# Fitting a nanobody to a Streptomyces HD domain protein

The surface this nanobody covers is formed by the N-terminal tail and first helix of an HD domain-containing protein from Streptomyces, together with the leucine-rich end of a nearby helix and the loop that follows it. All structures here are predicted, and each effect comes from comparing computed interfaces, with nothing measured.

Target sequence: MELRSAEELMDLLYACPPDARAHALRTAALLRRRHPADKELQVAGLVHGIGRLLRPGGVDGAADPAADAVRALLGERVSRLLRQHAAPADGRLSEEDALSLRQAAEEARAAGFDAGVLEDWRTVLELVAAGNYRLRTVD

Starting nanobody: QVQLVESGGGLVQPRGSLRLSCAASGFTFRIVVMSWYRQAPGKEREMVSTILVDVGNTNYSDSVKGRFTISRDNAKNTVYLHMNSLKPEDTAVYYCNAHAGGRQPWGQGTQVTVSS

Modelled complex:
Amino acid sequence: MELRSAEELMDLLYACPPDARAHALRTAALLRRRHPADKELQVAGLVHGIGRLLRPGGVDGAADPAADAVRALLGERVSRLLRQHAAPADGRLSEEDALSLRQAAEEARAAGFDAGVLEDWRTVLELVAAGNYRLRTVD
Amino acid sequence: QVQLVESGGGLVQPRGSLRLSCAASGFTFRIVVMSWYRQAPGKEREMVSTILVDVGNTNYSDSVKGRFTISRDNAKNTVYLHMNSLKPEDTAVYYCNAHAGGRQPWGQGTQVTVSS
């Protein structure tokens, strides 16, 4: 399945279980503190768990559909970060951003702080999607 | 206008079974996530199960996993919650909810009571 709009992505995020949604928000908030200018990385943190809703049968599986689902909407970098995040840790993670995402997601799992509400991220999602569209049309 | 109508609630004995229905109308969106929530007296509303209607992918809360099954009949625009091995702790008002097109409609709810 391929997402076509930020609205469709927000619908999936809102439909996530409350604990998964809280984890996504905490992950994004941690990445925002550490990388305030890197909106793509922050958004990767926000959406990294949507594969749970998209995976047939709802089980942990070989392929994480999240990366493919967001590629057209959010761009190749966000898609790559999600793919690398889903891969087993093997010491071959060469991108510092992929390590940053994994570290933030692990820390968010243990965290209990209030990271705010999902609606505050709608504009950031729209900015990343708009930036991706302009990059594709320039080429 | 999106409308959700639940039905199928009632009184049931422990370890019994019940099927809830949620009939949806007014949806024209490509992606629809439908969910069951429940709320017991004095408690916050909690997620029970979700289904991504177009794909059929499902998720369950830990408290109902293995006992409840969510399913769909797209020809009838209806989602079901099949509840088995019911416990007194499952007593609640069960609500249907949808997420589609930026809208989050709720049904009116249907009471499920499991006698102790």

Residues are numbered sequentially along each chain, not by an antibody scheme. Each step makes substitutions in the binder and is compared with the parent, meaning the best design so far.

## The first helix and the loop beyond the leucines

Problem 1. Binder Val33 in CDR1 rests against target Ala15, and His99 in CDR3 lies on target Asp11, Tyr14 and Ala15. What follows from Val33 to Ser with His99 to Arg?

Solution. The pair is expected to help and becomes the parent. Ser33 only grazes Ala15, while Arg99 keeps Asp11 and Tyr14. Binder Arg30 gains target Met1, and binder Val32 and Leu52 gain target Leu12, though Leu52 leaves target Leu54. A positive side chain plausibly suits Asp11, and a smaller residue at 33 may let the surfaces settle closer, but neither is tested alone.

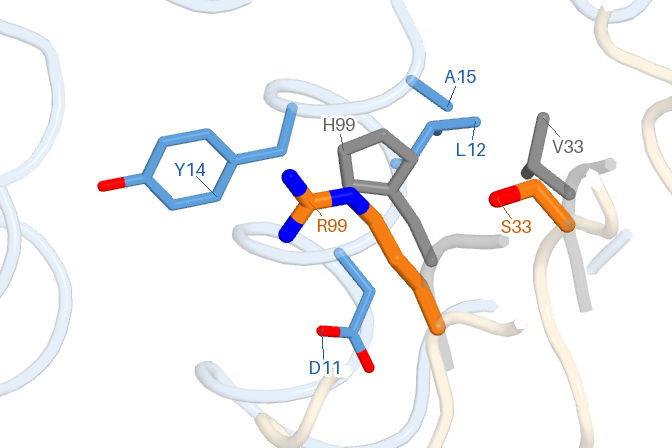
His99 to Arg and Val33 to Ser by target Asp11, Leu12, Tyr14 and Ala15, with old side chains gray, new ones orange and target residues blue. Each close-up shows one of several predicted models, with close polar atoms joined by dashes; the description keeps to bonds found in a majority of the models.

Problem 2. Binder Asn57 in CDR2 hydrogen-bonds to the backbone of target Leu53, Arg55 and Gly57 and touches Pro56. Binder Gly101 in CDR3 bonds through its backbone to target Asp11. How does the design fare with Asn57 to Glu and Gly101 to Arg?

Solution. It is far less likely to bind, by the model, which cannot place it reliably. Glutamate lacks asparagine's hydrogen-bond donor, and arginine may crowd the approach to Asp11.

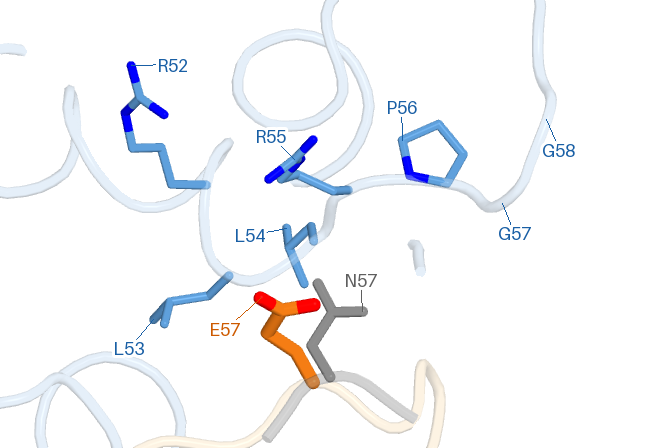
Asn57 to Glu beside the target segment from Arg52 to Gly58.

Problem 3. Binder Thr50 in CDR2 brushes target Ala15, and Gly101 holds target Asp11. What about Thr50 to Lys with Gly101 to Thr?

Solution. This is expected to hurt badly, and no dependable complex emerges. Position 101 may have little room for any side chain, although a lysine charge beside the nonpolar Ala15 could also be responsible.

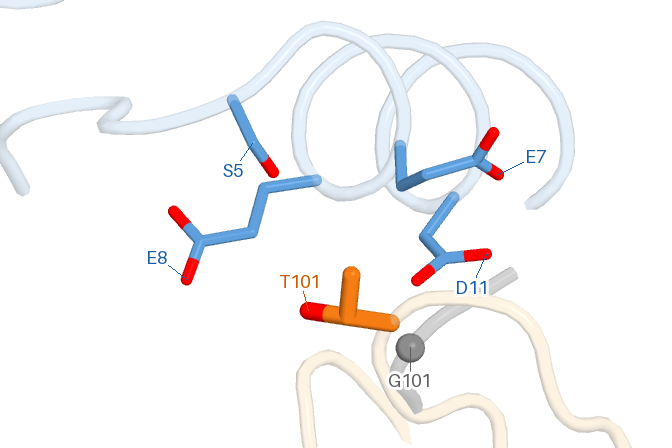
Gly101 to Thr, laid onto the parent's pose, with target Ser5, Glu7, Glu8 and Asp11.

Problem 4. Binder Phe29 in CDR1 has no lasting contact with the target, while Asn57 bonds to the target backbone around Pro56. What do Phe29 to His and Asn57 to Thr do?

Solution. By the model, the variant is more likely to bind, so both substitutions are carried forward. His29 also stays off the target. Thr57 keeps only the backbone bond to target Leu53, but lies against that leucine as well as Pro56. Its mix of hydroxyl and methyl may suit this spot, though the gain cannot be assigned to it alone.

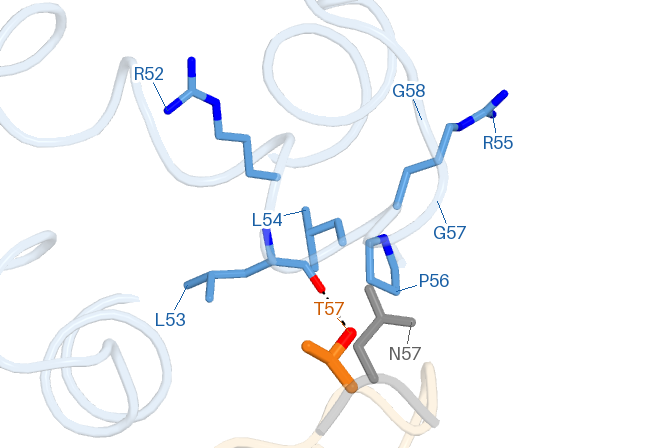
Asn57 to Thr alongside target residues Arg52 through Gly58.

Problem 5. Binder Thr57 bonds to target Leu53 and touches Pro56, and Arg99 lies on target Asp11 and Tyr14. How do Thr57 to Phe and Arg99 to Leu compare?

Solution. They are expected to hurt a great deal. Phe57 adds contact with target Pro17 and Leu99 with Ala15, but the Leu53 hydrogen bond disappears and binder Val32 loses target Glu8. Extra nonpolar contact apparently fails to repay the lost bond and charge.

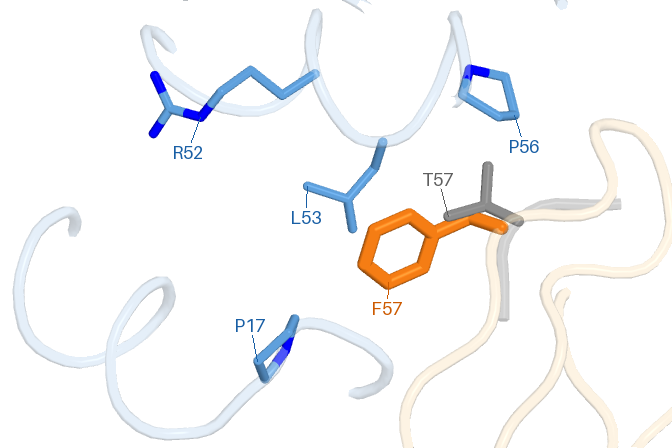
Thr57 to Phe near target Pro17, Arg52, Leu53 and Pro56.

Problem 6. Binder Asp54 in CDR2 skims target Met1, and Thr57 sits on target Leu53 and Pro56. What happens with Asp54 to Glu and Thr57 to Asn?

Solution. The design is about as likely to bind, by the model, and the parent stays. Glu54 remains peripheral. Asn57 recovers the backbone bonds to target Arg55 and Gly57 but gives up threonine's packing. Either small polar residue seems acceptable, which cautions against crediting threonine for step 4.

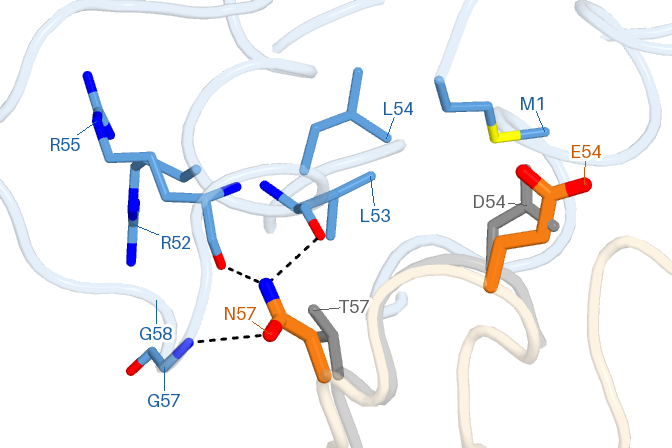
Thr57 to Asn and Asp54 to Glu, with target Met1, Arg52 to Arg55, Gly57 and Gly58.

## The N-terminal tail and neighboring patches

Problem 7. Binder Arg30 in CDR1 forms a salt bridge with target Glu8, bonds to the Glu2 backbone and leans on Met1, close to the like-charged Arg4. Arg99 covers target Asp11 and Tyr14. What is the effect of Arg30 to Ser with Arg99 to His?

Solution. Binding becomes much less likely, by the model, and the placement is uncertain. Removing both arginines probably leaves the acidic face of the helix without charged partners.

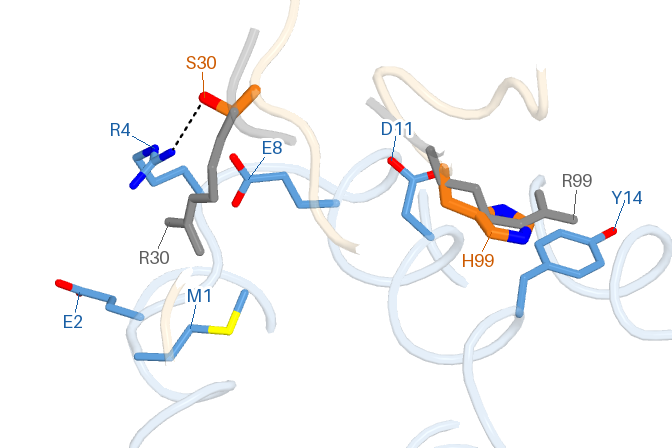
Arg30 to Ser and Arg99 to His, with target Met1, Glu2, Arg4, Glu8, Asp11 and Tyr14.

Problem 8. Binder Asp54 lightly meets target Met1, and binder Val55 lightly meets target Leu53 and Leu54. What comes of Asp54 to Gly and Val55 to Arg?

Solution. The step is expected to hurt severely. Arg55 bonds to the backbone of target Leu54 and lies against it and Pro56, while Gly54 has no stable contact and binder Arg30 loses its packing against target Glu8. Gains at this edge may come at the cost of the fit along the helix.

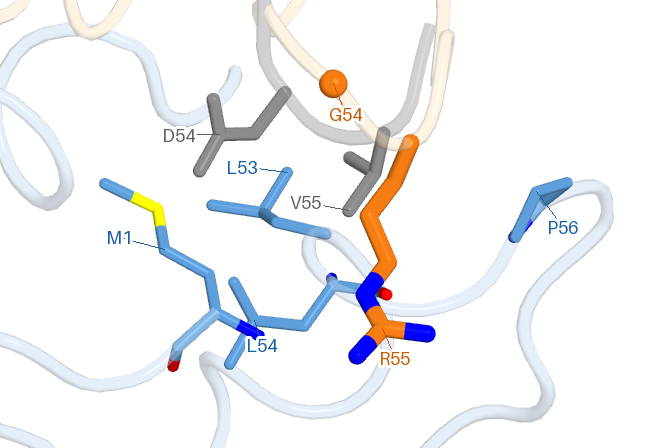
Val55 to Arg and Asp54 to Gly near target Met1, Leu53, Leu54 and Pro56.

Problem 9. Binder Ser33 grazes target Ala15, and Gly102 in CDR3 makes a backbone hydrogen bond to target Asp11. How do Ser33 to Val and Gly102 to Tyr fare?

Solution. The model makes this variant far less likely to bind. Val33 regains Ala15, but Tyr102 loses the Asp11 bond and hardly reaches target Glu7, and binder Arg30 leaves target Met1. The starting design accommodates valine, so tyrosine disturbing the loop is the likelier cause.

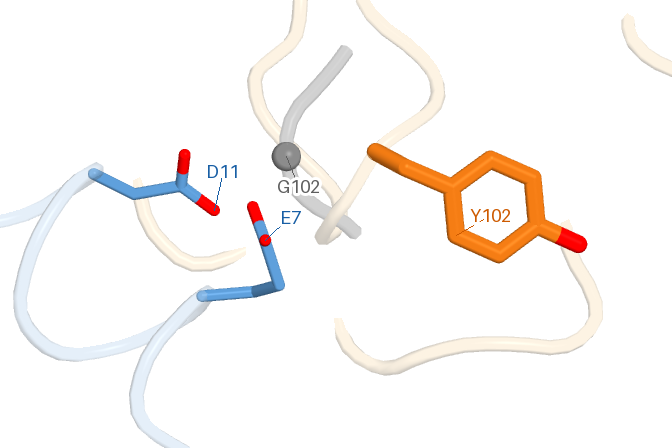
Gly102 to Tyr beside target Glu7 and Asp11.

Problem 10. Binder Arg30 engages target Met1, Glu2 and Glu8, while Thr50 just reaches target Ala15. What do Arg30 to Gln and Thr50 to Leu bring?

Solution. They are expected to hurt heavily. Leu50 does settle against Ala15, but Gln30 keeps only a faint touch on Glu8, and binder Val32 loses that residue. Glutamine, shorter and neutral, cannot replace the salt bridge, which may explain much of the drop.

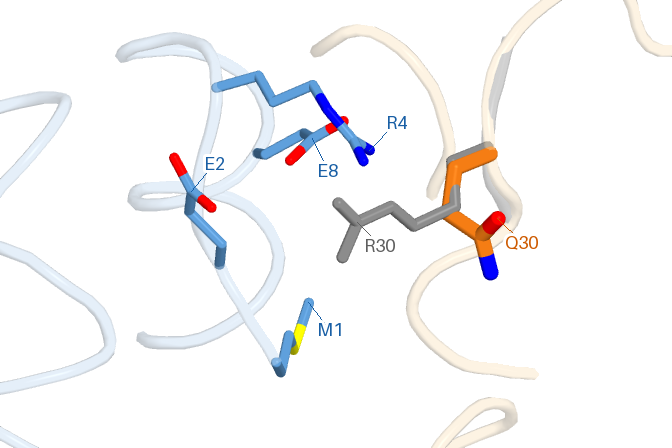
Arg30 to Gln with target Met1, Glu2, Arg4 and Glu8.

Problem 11. Binder Thr50 borders target Ala15, and the Gly102 backbone bonds to target Asp11. What of Thr50 to Asn with Gly102 to Leu?

Solution. The result is much less likely to bind, by the model, with no trustworthy arrangement. As in step 9, bulk at 102 may keep the backbone from Asp11, though Asn50 could contribute.

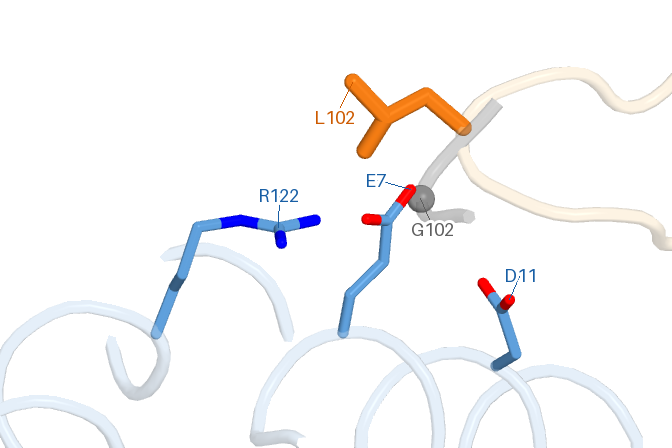
Gly102 to Leu near target Glu7, Asp11 and Arg122.

Problem 12. Binder Arg30 links the target's tail to Glu8, and Val55 sits at the edge of target Leu53 and Leu54. How does the design respond to Arg30 to Tyr and Val55 to Thr?

Solution. The pair is expected to hurt greatly, and the model finds no convincing complex. Tyrosine offers size and a hydrogen-bond donor but no positive charge, and threonine may be too polar beside the leucines.

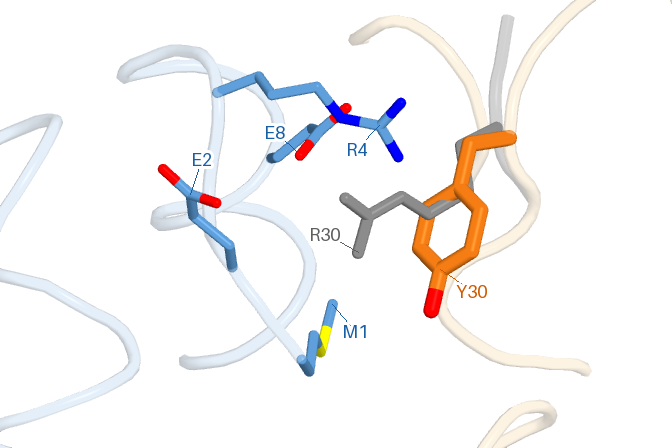
Arg30 to Tyr among target Met1, Glu2, Arg4 and Glu8.

## The acidic helix face and the leucine patch

Problem 13. Binder Arg30 pairs with target Glu8, and Arg99 rests on target Asp11 and Tyr14. What results from Arg30 to Gly with Arg99 to Lys?

Solution. By the model, binding is far less likely, and the binder's position is unresolved. Lysine preserves the charge at 99, but glycine removes the whole side chain at 30. That loss could suffice, so lysine's own merit remains unknown.

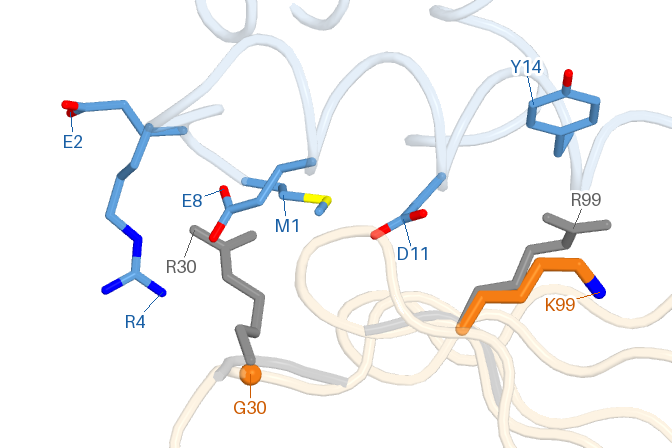
Arg99 to Lys and Arg30 to Gly, laid onto the parent's pose, with target Met1, Glu2, Arg4, Glu8, Asp11 and Tyr14.

Problem 14. Binder Thr57 touches target Leu53 and Pro56, and Arg99 touches target Asp11 and Tyr14. What do Thr57 to Asn and Arg99 to His, both starting residues, do here?

Solution. They are expected to hurt, though more moderately than the preceding step. Asn57 retains just the Leu53 backbone bond, and His99 still covers Asp11 and Tyr14. Since asparagine is tolerated in step 6, the likelier cost is trading arginine for a mostly neutral histidine beside Asp11.

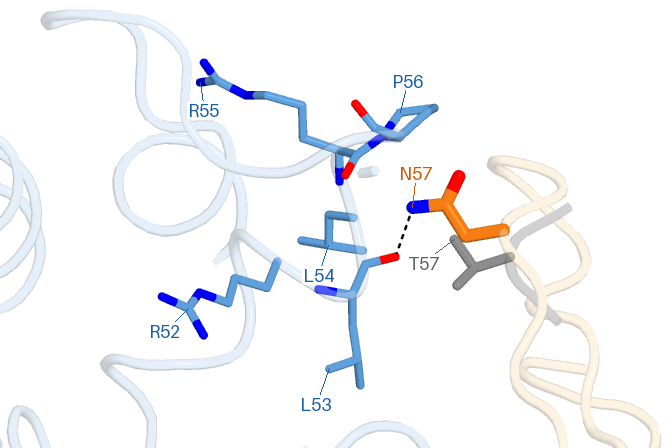
Thr57 to Asn next to target Arg52 through Pro56.

Problem 15. Binder Arg30 contacts target Met1, Glu2 and Glu8, whereas Asp54 only skims Met1. What follows from Arg30 to Ser and Asp54 to Ser?

Solution. This variant is far less likely to bind, by the model, and has no reliable placement. Arg99 is intact this time, suggesting that it cannot make up for a missing Arg30, although Ser54 may share the blame.

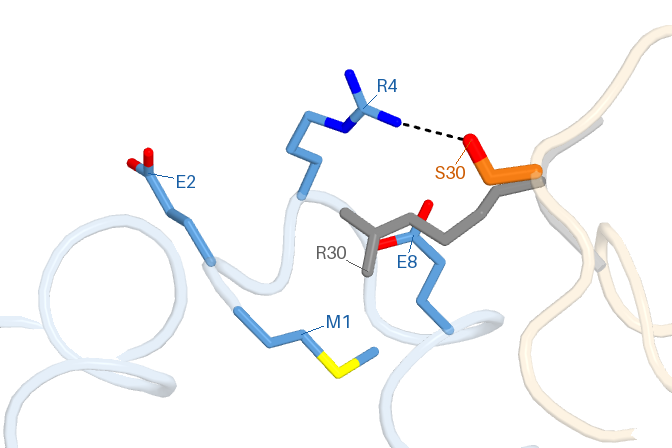
Arg30 to Ser by target Met1, Glu2, Arg4 and Glu8.

Problem 16. Binder Val55 brushes target Leu53 and Leu54, and Arg99 lies over target Asp11 and Tyr14. How do Val55 to Thr and Arg99 to His turn out?

Solution. Together they are expected to hurt sharply. Thr55 rests against Leu54 and His99 keeps both neighbors, but binder Arg30 loses its packing with target Glu8. The drop exceeds that of step 14, hinting that a hydroxyl at 55 adds its own cost.

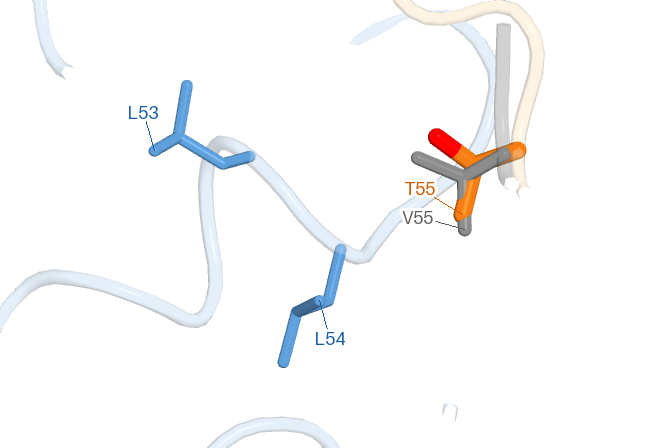
Val55 to Thr against target Leu53 and Leu54.

Problem 17. Binder Arg30 bridges to target Glu8, and Val32 in CDR1 nestles among target Met1, Glu8, Asp11 and Leu12. What about Arg30 to Leu with Val32 to Thr?

Solution. The model rates binding much less likely and cannot settle on a complex. Leucine has no charge to offer Glu8, and threonine would put a hydroxyl near the nonpolar Met1 and Leu12. Either could be damaging.

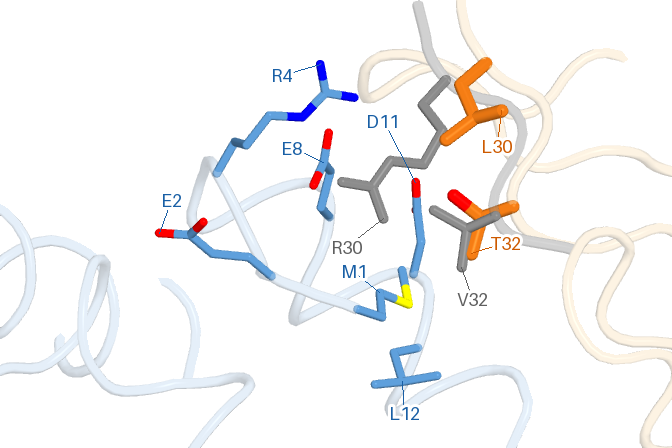
Val32 to Thr and Arg30 to Leu, with target Met1, Glu2, Arg4, Glu8, Asp11 and Leu12.

Problem 18. Binder Leu52 in CDR2 lies against target Leu12 and Leu53, while Gln104 in CDR3 has no persistent target contact. What do Leu52 to Ile and Gln104 to Gly do?

Solution. The substitutions are expected to help, and both are kept. Ile52 touches the same leucines, Gly104 stays clear of the target, and binder Arg99 now forms a salt bridge with target Asp11. Altered packing or a more flexible CDR3 might allow this, but the contacts do not show which.

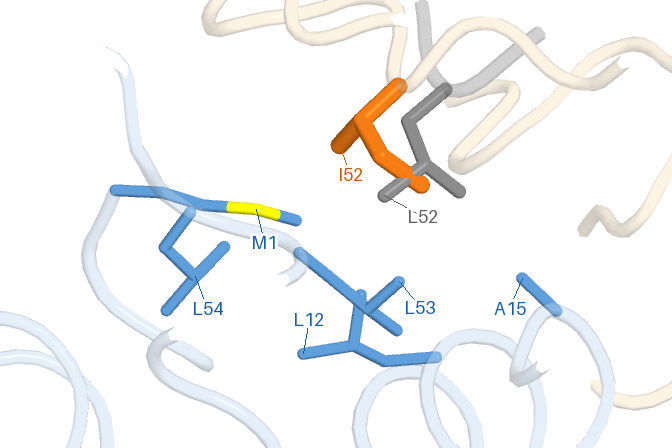
Leu52 to Ile with target Met1, Leu12, Ala15, Leu53 and Leu54.

## The whole interface

The best design comes from step 18 and carries Phe29 to His, Val33 to Ser, Leu52 to Ile, Asn57 to Thr, His99 to Arg and Gln104 to Gly. By the model, it is far more likely to bind than the starting nanobody, and its interface is confidently predicted.

Final nanobody: QVQLVESGGGLVQPRGSLRLSCAASGFTHRIVSMSWYRQAPGKEREMVSTIIVDVGTTNYSDSVKGRFTISRDNAKNTVYLHMNSLKPEDTAVYYCNARAGGRGPWGQGTQVTVSS

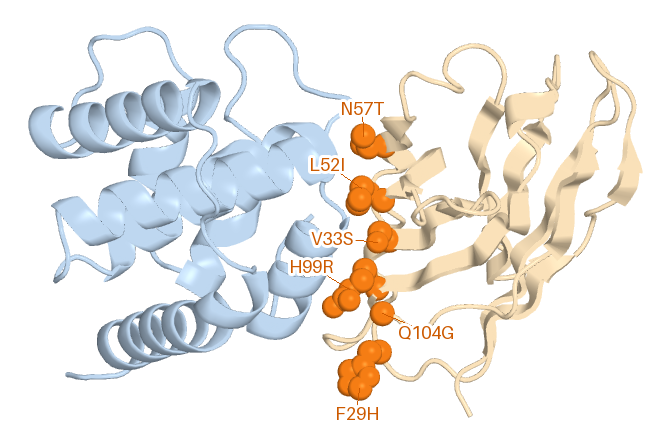
The final complex, with the target pale blue, the binder pale orange and side chains that differ from the start as orange spheres.

Because substitutions come in pairs, preferences at single positions are inferences. The predictions favor arginines at binder positions 30 and 99, facing target Glu8 and Asp11. Every step replacing Arg30 fares far worse, despite its closeness to target Arg4. Glycines at binder 101 and 102 are favored too, offering their backbones to Asp11.

Against the target's Met1, Leu12, Leu53 and Leu54, the predictions favor compact nonpolar side chains: the binder's Val32, Ile52 and Val55. Binder position 57 suits threonine or asparagine, either of which can bond to the backbone of target Leu53. They argue against bulk at 101 or 102, against polar replacements for the two valines or any of the tested replacements for Thr50, and against gaining peripheral contacts at the expense of the grip on Glu8 and Asp11.